The target was the medium/long-chain acyl-CoA thioesterase YigI from Actinomycetes: MFTIEEGRAVLQAQPFSRLLGTELTEVDADERAVTLQLDLRDELRQQHGFLHGGVIAYLADNALTFAGGLVLGPSVLTGSVNLDYLRPVSAGPVRARATVVEVAGRTAICAVQVSSADDVCAVAQGRVRLVG

The starting binder was a nanobody of 124 residues: QVQLVESGGGSVQAGGSLRLSCAASGSLSDAEFVAWFRQAPGKGREGVAVISSKTYYGDAVKGRFTISQDNAKNTLYLQMNSLKPEDTAMYYCAAAYKNSSGRSSSGLLFKIYWGQGTQVTVSS

The predicted pose of the binder on its target:
């Protein structure tokens, strides 16, 4: 449903995503997947120098919402995010790849892998629902 | 409800230029983004150019097409130069606004309005 150009416009409409420098790097309609990416910089690090867990949570949240939007359309709310932190992140780029697991009526269940240097550093699952 | 009406399409020989216009019934300056899309026969709709906080162009048109917006006239434009037969398509204007039905800290929450399209035909 979304082209990558349409998804980039949606992403750039989000002030927080502009602040973080988030990019949409993949939209795959056949796999029902999207990938968001950002680079590390000092402002995104927590007190021990790793990428802040809140930024990882943001990236997973936004990625799963885009995946749900891909199949449901752009008028969607995120209903839930369940996130497991697996290992710290010291270097970028950091990628969150979200895929649609299943669609039921007005709801999409999406899964996310967040990775750095091909190592999965967090996983998430969430619910996205169509509104309006 | 926002209505968008495209005009300026037509037939032109390869290498020529056209300028498309999109008149809007609602404020384009209030839109989250405005865009031109196109659809060639037997193909899916593809993004041509988008204005949001940045301006984006599809790879096939970069350097040849320019999107612009005139807020005083509430009109979106697409200047198309160096046209190729591959640019033959129905061209659509789009504008996206915040969806007032959605109230949440998380979500995309916008609604896209589409025009009915204007045909551009580029002959060899």
């Amino acid at each position: 449903m979304f082209t990558i150009e349409e998804g980039r416009a949606v992403l750039q409409a989000q002030p927080f995503s502009r602040l973080l420098g988030t990019e949409l790097t993949e939209v795959d309609a056949d796999e029902r997947a999207v990938t968001l990416q950002l680079d590390l910089r000092d402002e995104l690090r927590q007190q021990h120098g790793f990428l802040h867990g809140g930024v990882i949570a943001y990236l997973a949240d936004n990625a799963l919402t885009f995946a749900g939007g891909l199949v449901l359309g752009p008028s969607v709310l995120t209903g839930s995010v369940n996130l497991d932190y697996l290992r710290p992140v010291s270097a970028g780029p950091v990628r969150a790849r979200a895929t649609v697991v299943e669609v039921a009526g007005r709801t999409a269940i999406c899964a996310v892998q967040v990775s750095s240097a091909d190592d999965v550093c967090a996983v998430a699952q969430g619910r996205v629902r169509l509104v309006g | 409800q926002v209505q968008l009406v495209e005009s300026g399409g037509g037939s032109v020989q390869a290498g020529g230029s056209l300028r498309l216009s999109c008149a809007a019934s609602g404020s384009l300056s209030d839109a989250e983004f405005v865009a031109w899309f196109r659809q060639a026969p037997g193909k899916g709709r593809e993004g041509v150019a988008v204005i949001s906080s940045k301006t984006y162009y599809g790879d096939a048109v970069k350097g040849r097409f320019t999107i612009s917006q005139d807020n005083a006239k509430n009109t979106l434009y697409l200047q198309m130069n160096s046209l190729k037969p591959e640019d033959t398509a129905m061209y659509y204007c789009a504008a996206a606004y915040k969806n007032s039905s959605g109230r949440s800290s998380s979500g995309l929450l916008f609604k896209i309005y589409w025009g009915q399209g204007t045909q551009v035909t580029v002959s060899s």

The site combined target helices, bearing Glu6, Ala9, Val10, Gln12, Asp61, Thr65 and Phe66, with a loop and strand running from Pro74 to Thr78. The nanobody's third binding loop, CDR3, paired with that stretch through backbone hydrogen bonds, while CDR1, CDR2 and the framework met the helical region near the target's N-terminus.

Residues are numbered sequentially along each chain rather than by an antibody convention. Each design was made from, and compared with, the best sequence so far, called the parent sequence. All structures and binding effects described here were computed, not measured.

## Design 1: position 99

Given Asn99 to Asp in CDR3, the variant was expected to surpass the starting sequence in binding the target. Both side chains hydrogen-bonded to target Ser75, but a charged carboxylate is generally the stronger acceptor, which may explain the gain. The bond from binder Phe110 to Ser75 also became a backbone-to-backbone one. Asp99 was carried forward.

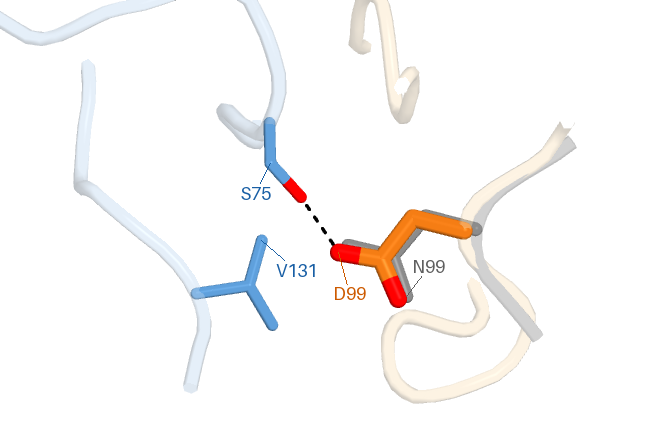
Asn99 to Asp near target Ser75 and Val131, with the old side chain gray, the new one orange and target residues blue. Here and below, any dashes link polar atoms that lie close in one sampled model; the text counts only contacts that most of the models share.

## Design 2: positions 33, 52 and 106

Per the model, Phe33 to Gly, Ser52 to Asn and Ser106 to Arg, one in each CDR, probably lowered affinity greatly. No reliable complex emerged. In the parent sequence, Phe33 had covered target Ala9 and Val10, Ser52 had grazed Gln12, and Ser106 had hydrogen-bonded to Asp61 and Thr78. Losing either the ring or the Ser106 hydroxyl could have been costly, and the set was discarded.

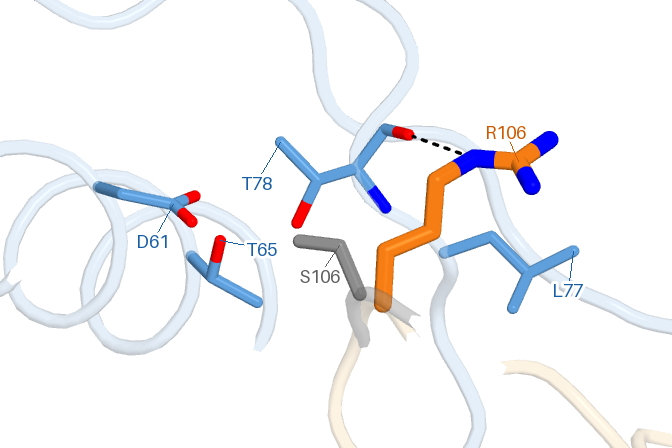
Ser106 to Arg beside target Asp61, Thr65, Leu77 and Thr78.

## Design 3: positions 32, 52 and 110

According to the prediction, the variant with Glu32 to Leu, Ser52 to Thr and Phe110 to Thr bound better than the parent sequence. In CDR1, residue 32 still only brushed target Ala13. In CDR2, Thr52, larger by a methyl group, packed against target Gln12, and neighboring Ser53 gained a hydrogen bond to target Arg18. In CDR3, Thr110 gave up the ring's contacts with target Val10 and Ala13 but kept the backbone bonds to Pro74 and Ser75. All three mutations were retained, their separate contributions unresolved by this design.

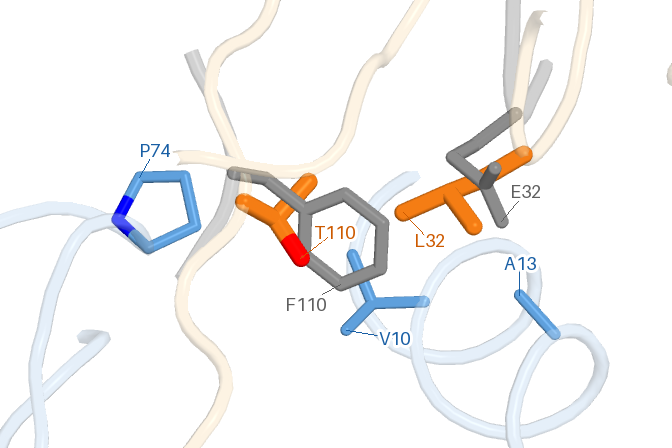
Phe110 to Thr and Glu32 to Leu, with target Val10, Ala13 and Pro74.

## Design 4: positions 108 and 109

With Leu108 to Thr and Leu109 to Trp in CDR3, the binder was predicted to hold the target far less firmly. Its placement was uncertain. Leu108 had filled a largely nonpolar pocket of target Val10, Thr65, Phe66, Pro74 and Val76, and Leu109 had lain against Leu77. Threonine may have underfilled the pocket, or tryptophan may have disturbed the backbone pairing. Neither was kept.

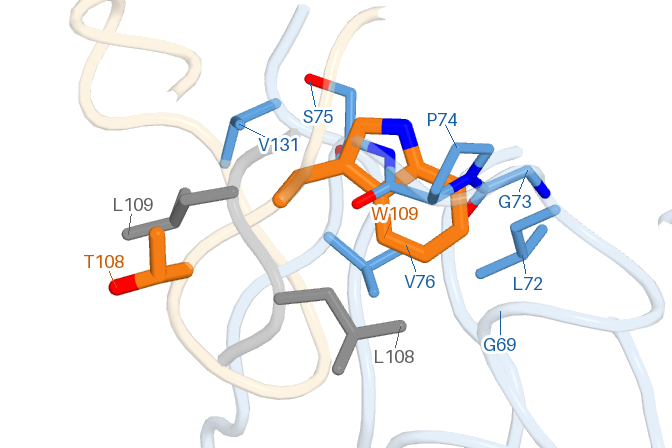
Leu108 to Thr and Leu109 to Trp, overlaid on the earlier pose near target Pro74, Ser75, Val76 and Val131.

## Design 5: position 106

For predicted binding, Ser106 to Arg alone was harmful, and it was rejected. Arginine lay against target Thr78 and bonded to its backbone, but serine's bond to Asp61 and its main-chain pairing with Thr78 disappeared. Binder Ser104 also left target Leu77, and binder Tyr56 lost a hydrogen bond to Gln12. A positive charge might seem suited to Asp61, yet the short hydroxyl apparently fitted better.

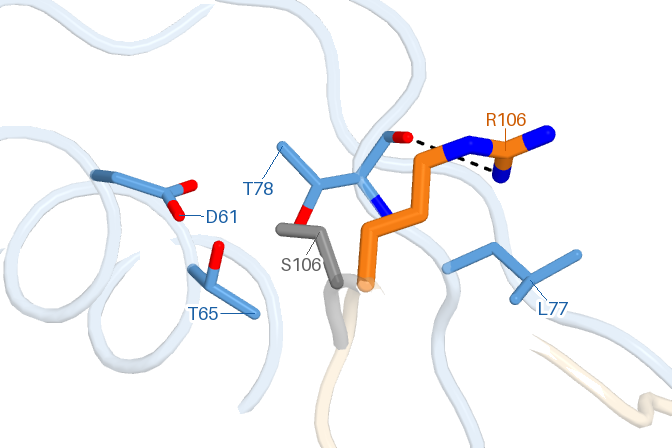
Ser106 to Arg among target Asp61, Thr65, Leu77 and Thr78.

## Design 6: positions 56 and 101

Given Tyr56 to Thr in CDR2 and Ser101 to Thr in CDR3, the variant was expected to bind better than the parent sequence. Tyr56 had packed against and hydrogen-bonded to target Gln12, whereas Thr56 made no lasting contact. Residue 101 remained at the fringe of target Val131 and Gly132. The contacts did not explain the gain. Both mutations were carried forward.

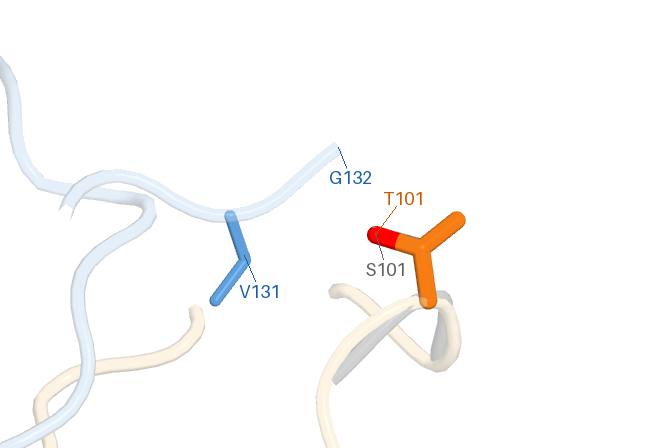
Ser101 to Thr near target Val131 and Gly132.

## Design 7: positions 33 and 112

Per the model, Phe33 to Ile in CDR1 and Ile112 to Ala in CDR3 probably reduced affinity sharply. No dependable binding geometry was found, and the pair was dropped. Both mutations shrank nonpolar side chains, so poorer coverage of target Ala9 and Val10 by residue 33, or of Pro74 by residue 112, was a plausible cause.

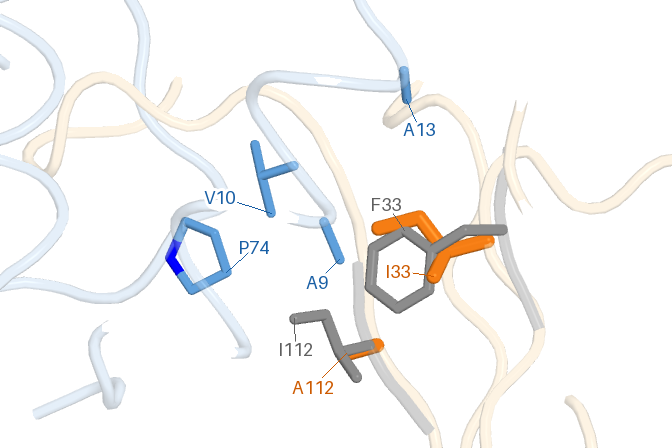
Phe33 to Ile and Ile112 to Ala, overlaid on the earlier pose with target Ala9, Val10, Ala13 and Pro74.

## Design 8: positions 108 and 110

According to the prediction, the variant with Leu108 to Met and Thr110 to Leu bound worse than the parent sequence, which stood. Met108 kept leucine's contacts and also reached target Phe2 and Gly69, while Leu110 added contact with Val10. The broader packing did not account for the loss. Ordering a flexible methionine may have carried a cost, but either mutation could have been responsible.

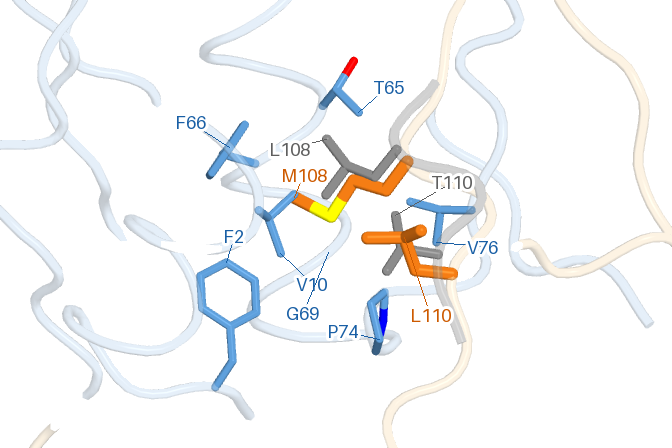
Leu108 to Met and Thr110 to Leu, with target Phe2, Val10, Phe66, Gly69 and Pro74.

## Design 9: positions 107 and 108

With Gly107 to Arg and Leu108 to Phe, the binder was computed to hold the target much less firmly. It could not be placed with confidence and was set aside. Gly107 had lightly touched target Thr65 and the strand from Val76 to Thr78. There may have been little room for a side chain there, or for a rigid ring in the Leu108 pocket.

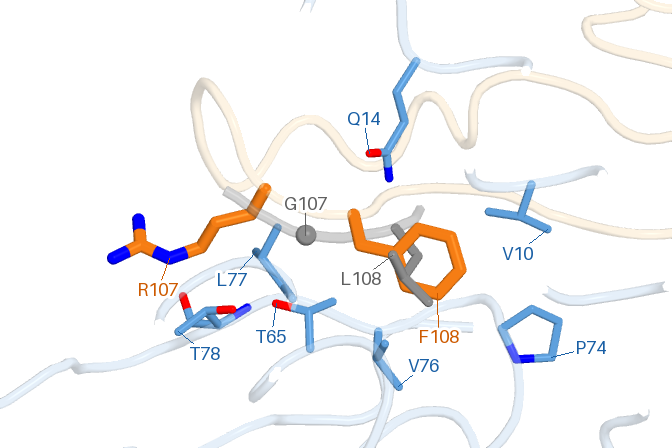
Gly107 to Arg and Leu108 to Phe, with target Val10, Thr65, Val76 and Thr78.

## Design 10: position 110

For modelled binding, Thr110 to Val was essentially inconsequential, and threonine stayed. Exchanging the hydroxyl for a methyl preserved the backbone bonds to target Pro74 and Ser75 and added contact with Val10, while binder Asp99 settled against Ser75. A small, branched shape seemed to matter more here than polarity.

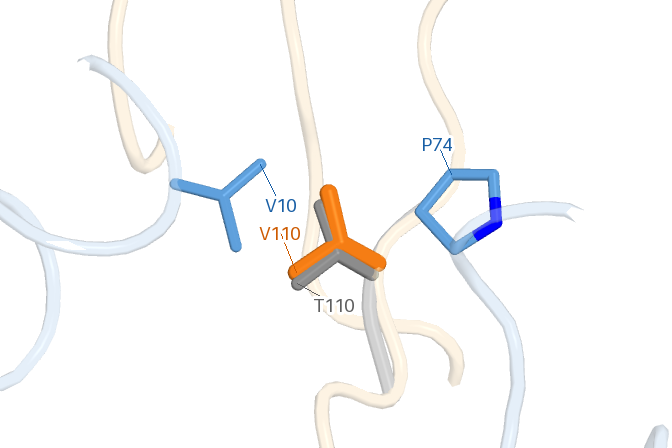
Thr110 to Val beside target Val10 and Pro74.

## Design 11: position 102

Given Gly102 to Phe in CDR3, the variant was expected to fall short of the parent sequence in binding. Glycine had only skimmed target Val131. The ring packed against both Val131 and Leu77, but binder Ser104 lost its own contact with Leu77. The bulk may have reshaped a loop that relied on glycine's flexibility, and glycine was retained.

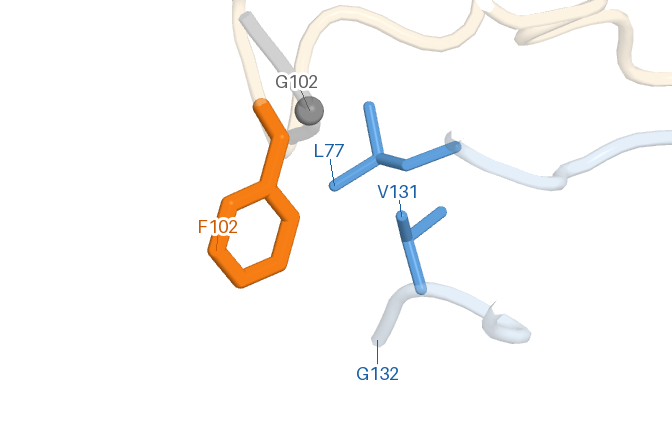
Gly102 to Phe near target Leu77, Val131 and Gly132.

## Design 12: positions 32, 33 and 112

Per the model, Leu32 to Arg, Phe33 to Leu and Ile112 to Glu probably cut affinity severely. No trustworthy complex resulted, and none was kept. Residue 32 had been peripheral, so likelier causes were the loss of the ring over target Ala9 and Val10, or a charge where isoleucine had met nonpolar Pro74. Their effects could not be separated.

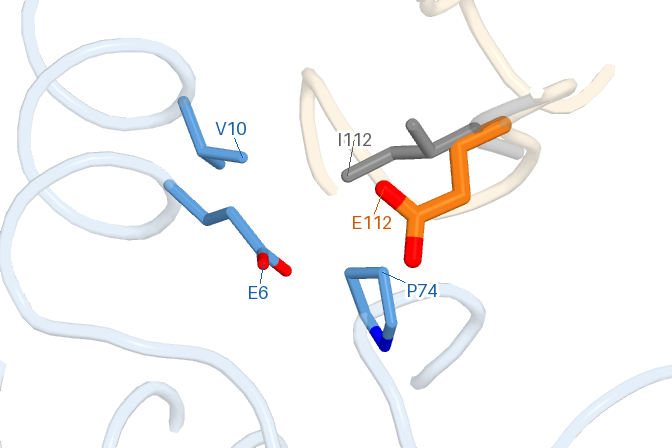
Ile112 to Glu, overlaid on the earlier pose with target Glu6, Val10 and Pro74.

## Design 13: positions 102 and 109

According to the prediction, the variant with Gly102 to Leu and Leu109 to Phe bound worse than the parent sequence, and it was discarded. Leu102 reached target Leu77 and Val131. Phe109 still met Leu77 but lost Val131 and the backbone bonds to Pro74 and Val76, and binder Ser53 lost its bond to target Arg18. Weakened strand pairing, the replacement of glycine, or both may have been responsible.

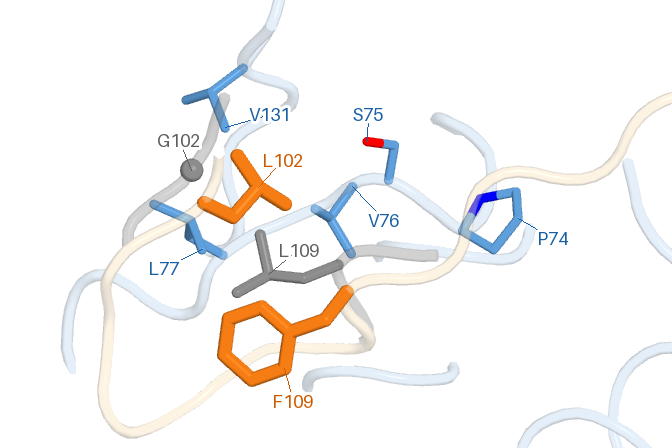
Gly102 to Leu and Leu109 to Phe, with target Pro74 through Leu77 and Val131.

## Design 14: position 112

With Ile112 to Trp, the binder was predicted to hold the target about as firmly as before. The indole kept the contact with target Pro74 and extended to Glu6 and Val10. The position apparently had room for a larger hydrophobic group without profiting from it, and isoleucine remained.

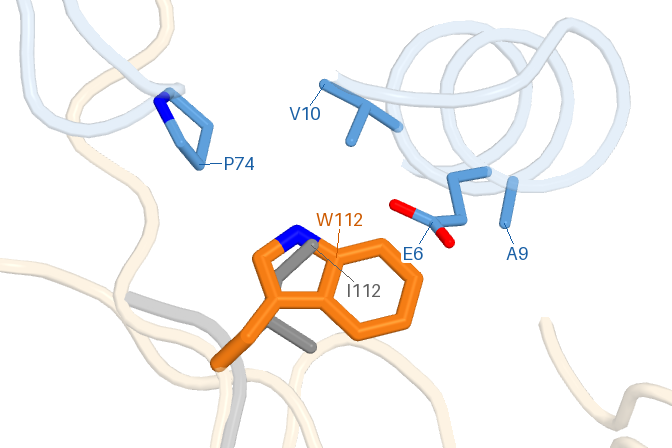
Ile112 to Trp beside target Glu6, Ala9, Val10 and Pro74.

## Design 15: positions 107 and 108

For predicted binding, Gly107 to Asp with Leu108 to Phe was very harmful. No convincing pose formed, and the pair was rejected. Aspartate could have crowded the target strand or been repelled by target Asp61. However, Phe108 had now fared badly beside either charge at 107, so a ring ill-fitted to leucine's pocket was also a possible cause.

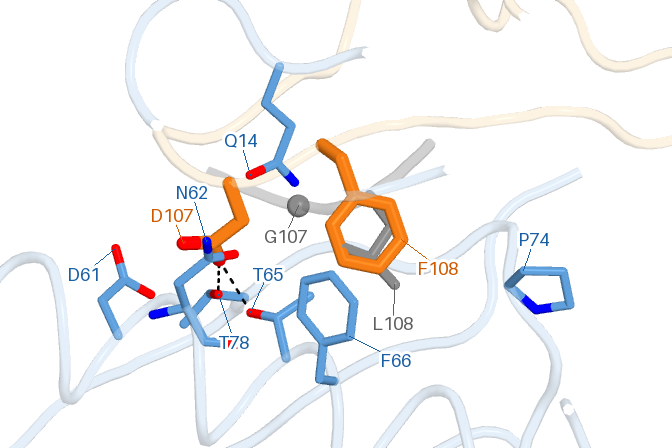
Gly107 to Asp and Leu108 to Phe, with target Asp61, Thr65, Phe66 and Thr78.

## Design 16: position 110

Given Thr110 to Phe, which restored the starting residue, the variant was expected to bind less well than the parent sequence. The ring packed against target Val10 and Pro74, but binder Leu108 lost contact with the former and Ile112 with the latter. It seemed to compete with its neighbors for the same surface, suggesting that its removal had helped design 3. Threonine stayed.

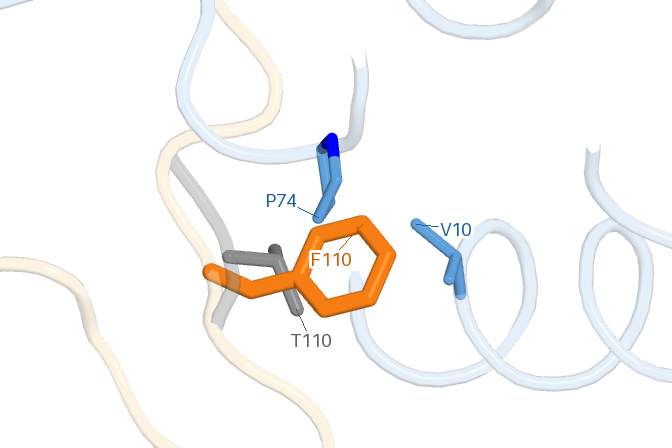
Thr110 to Phe beside target Val10 and Pro74.

## Design 17: positions 106 and 110

Per the model, Ser106 to Arg with Thr110 to Phe probably lowered affinity by a large margin. Each had been unfavorable alone, and familiar defects recurred: residue 106 lost target Asp61 and its main-chain pairing with Thr78, binder Ser104 left Leu77, and Phe110 took the place of Leu108 against Val10. The penalties appeared to accumulate, and neither mutation was adopted.

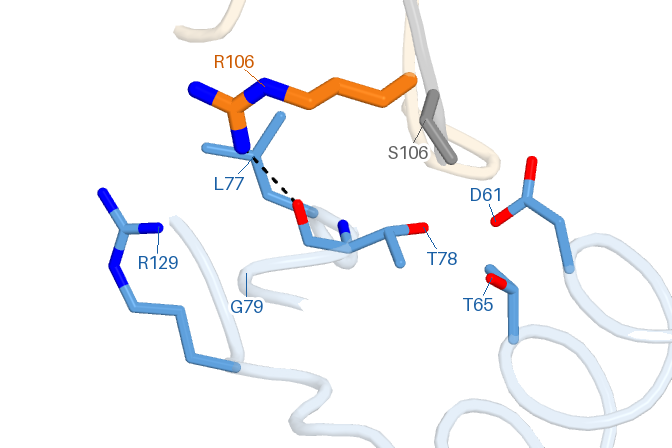
Ser106 to Arg near target Asp61, Thr65, Thr78 and Arg129.

## The resulting binder

The best overall was design 6, predicted to bind far better than the starting nanobody: QVQLVESGGGSVQAGGSLRLSCAASGSLSDALFVAWFRQAPGKGREGVAVITSKTTYGDAVKGRFTISQDNAKNTLYLQMNSLKPEDTAMYYCAAAYKDSTGRSSSGLLTKIYWGQGTQVTVSS

It carried Glu32 to Leu, Ser52 to Thr, Tyr56 to Thr, Asn99 to Asp, Ser101 to Thr and Phe110 to Thr. In its confidently modelled interface, framework Phe37 and Trp114 packed against target Glu6, and framework Arg45 formed a salt bridge with it.

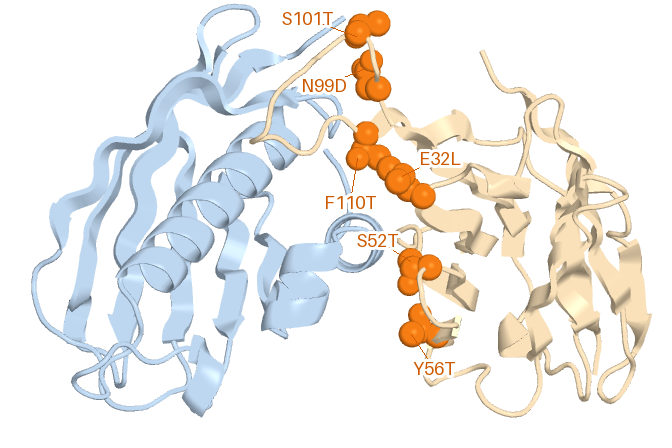
The whole final complex, with the target pale blue, the binder pale orange and side chains that differ from the start as orange spheres.

## What the target asked of a binder

The predictions favored a CDR3 whose backbone paired with target Pro74 through Thr78. On the binder, they preferred a small hydroxyl at 106 for target Asp61 and Thr78, leucine at 108 for the nonpolar pocket, leucine at 109 against Leu77, and aspartate at 99 for Ser75. Position 110 did best with compact threonine or valine, while 112 accepted isoleucine or tryptophan against target Pro74. The best designs also placed Phe33 over target Ala9 and Val10 and Thr52 against Gln12. Positions 33, 52, 107, 108 and 109 were only ever changed in combination, so their individual requirements were less certain.

The predictions disfavored arginine at 106, phenylalanine at 110 and bulk at 102, along with every combination that replaced Phe33, Gly107, Leu108 or Leu109. Extra contact did not by itself improve predicted binding, and the favored side chains were those that left the backbone pairing and their neighbors' packing intact.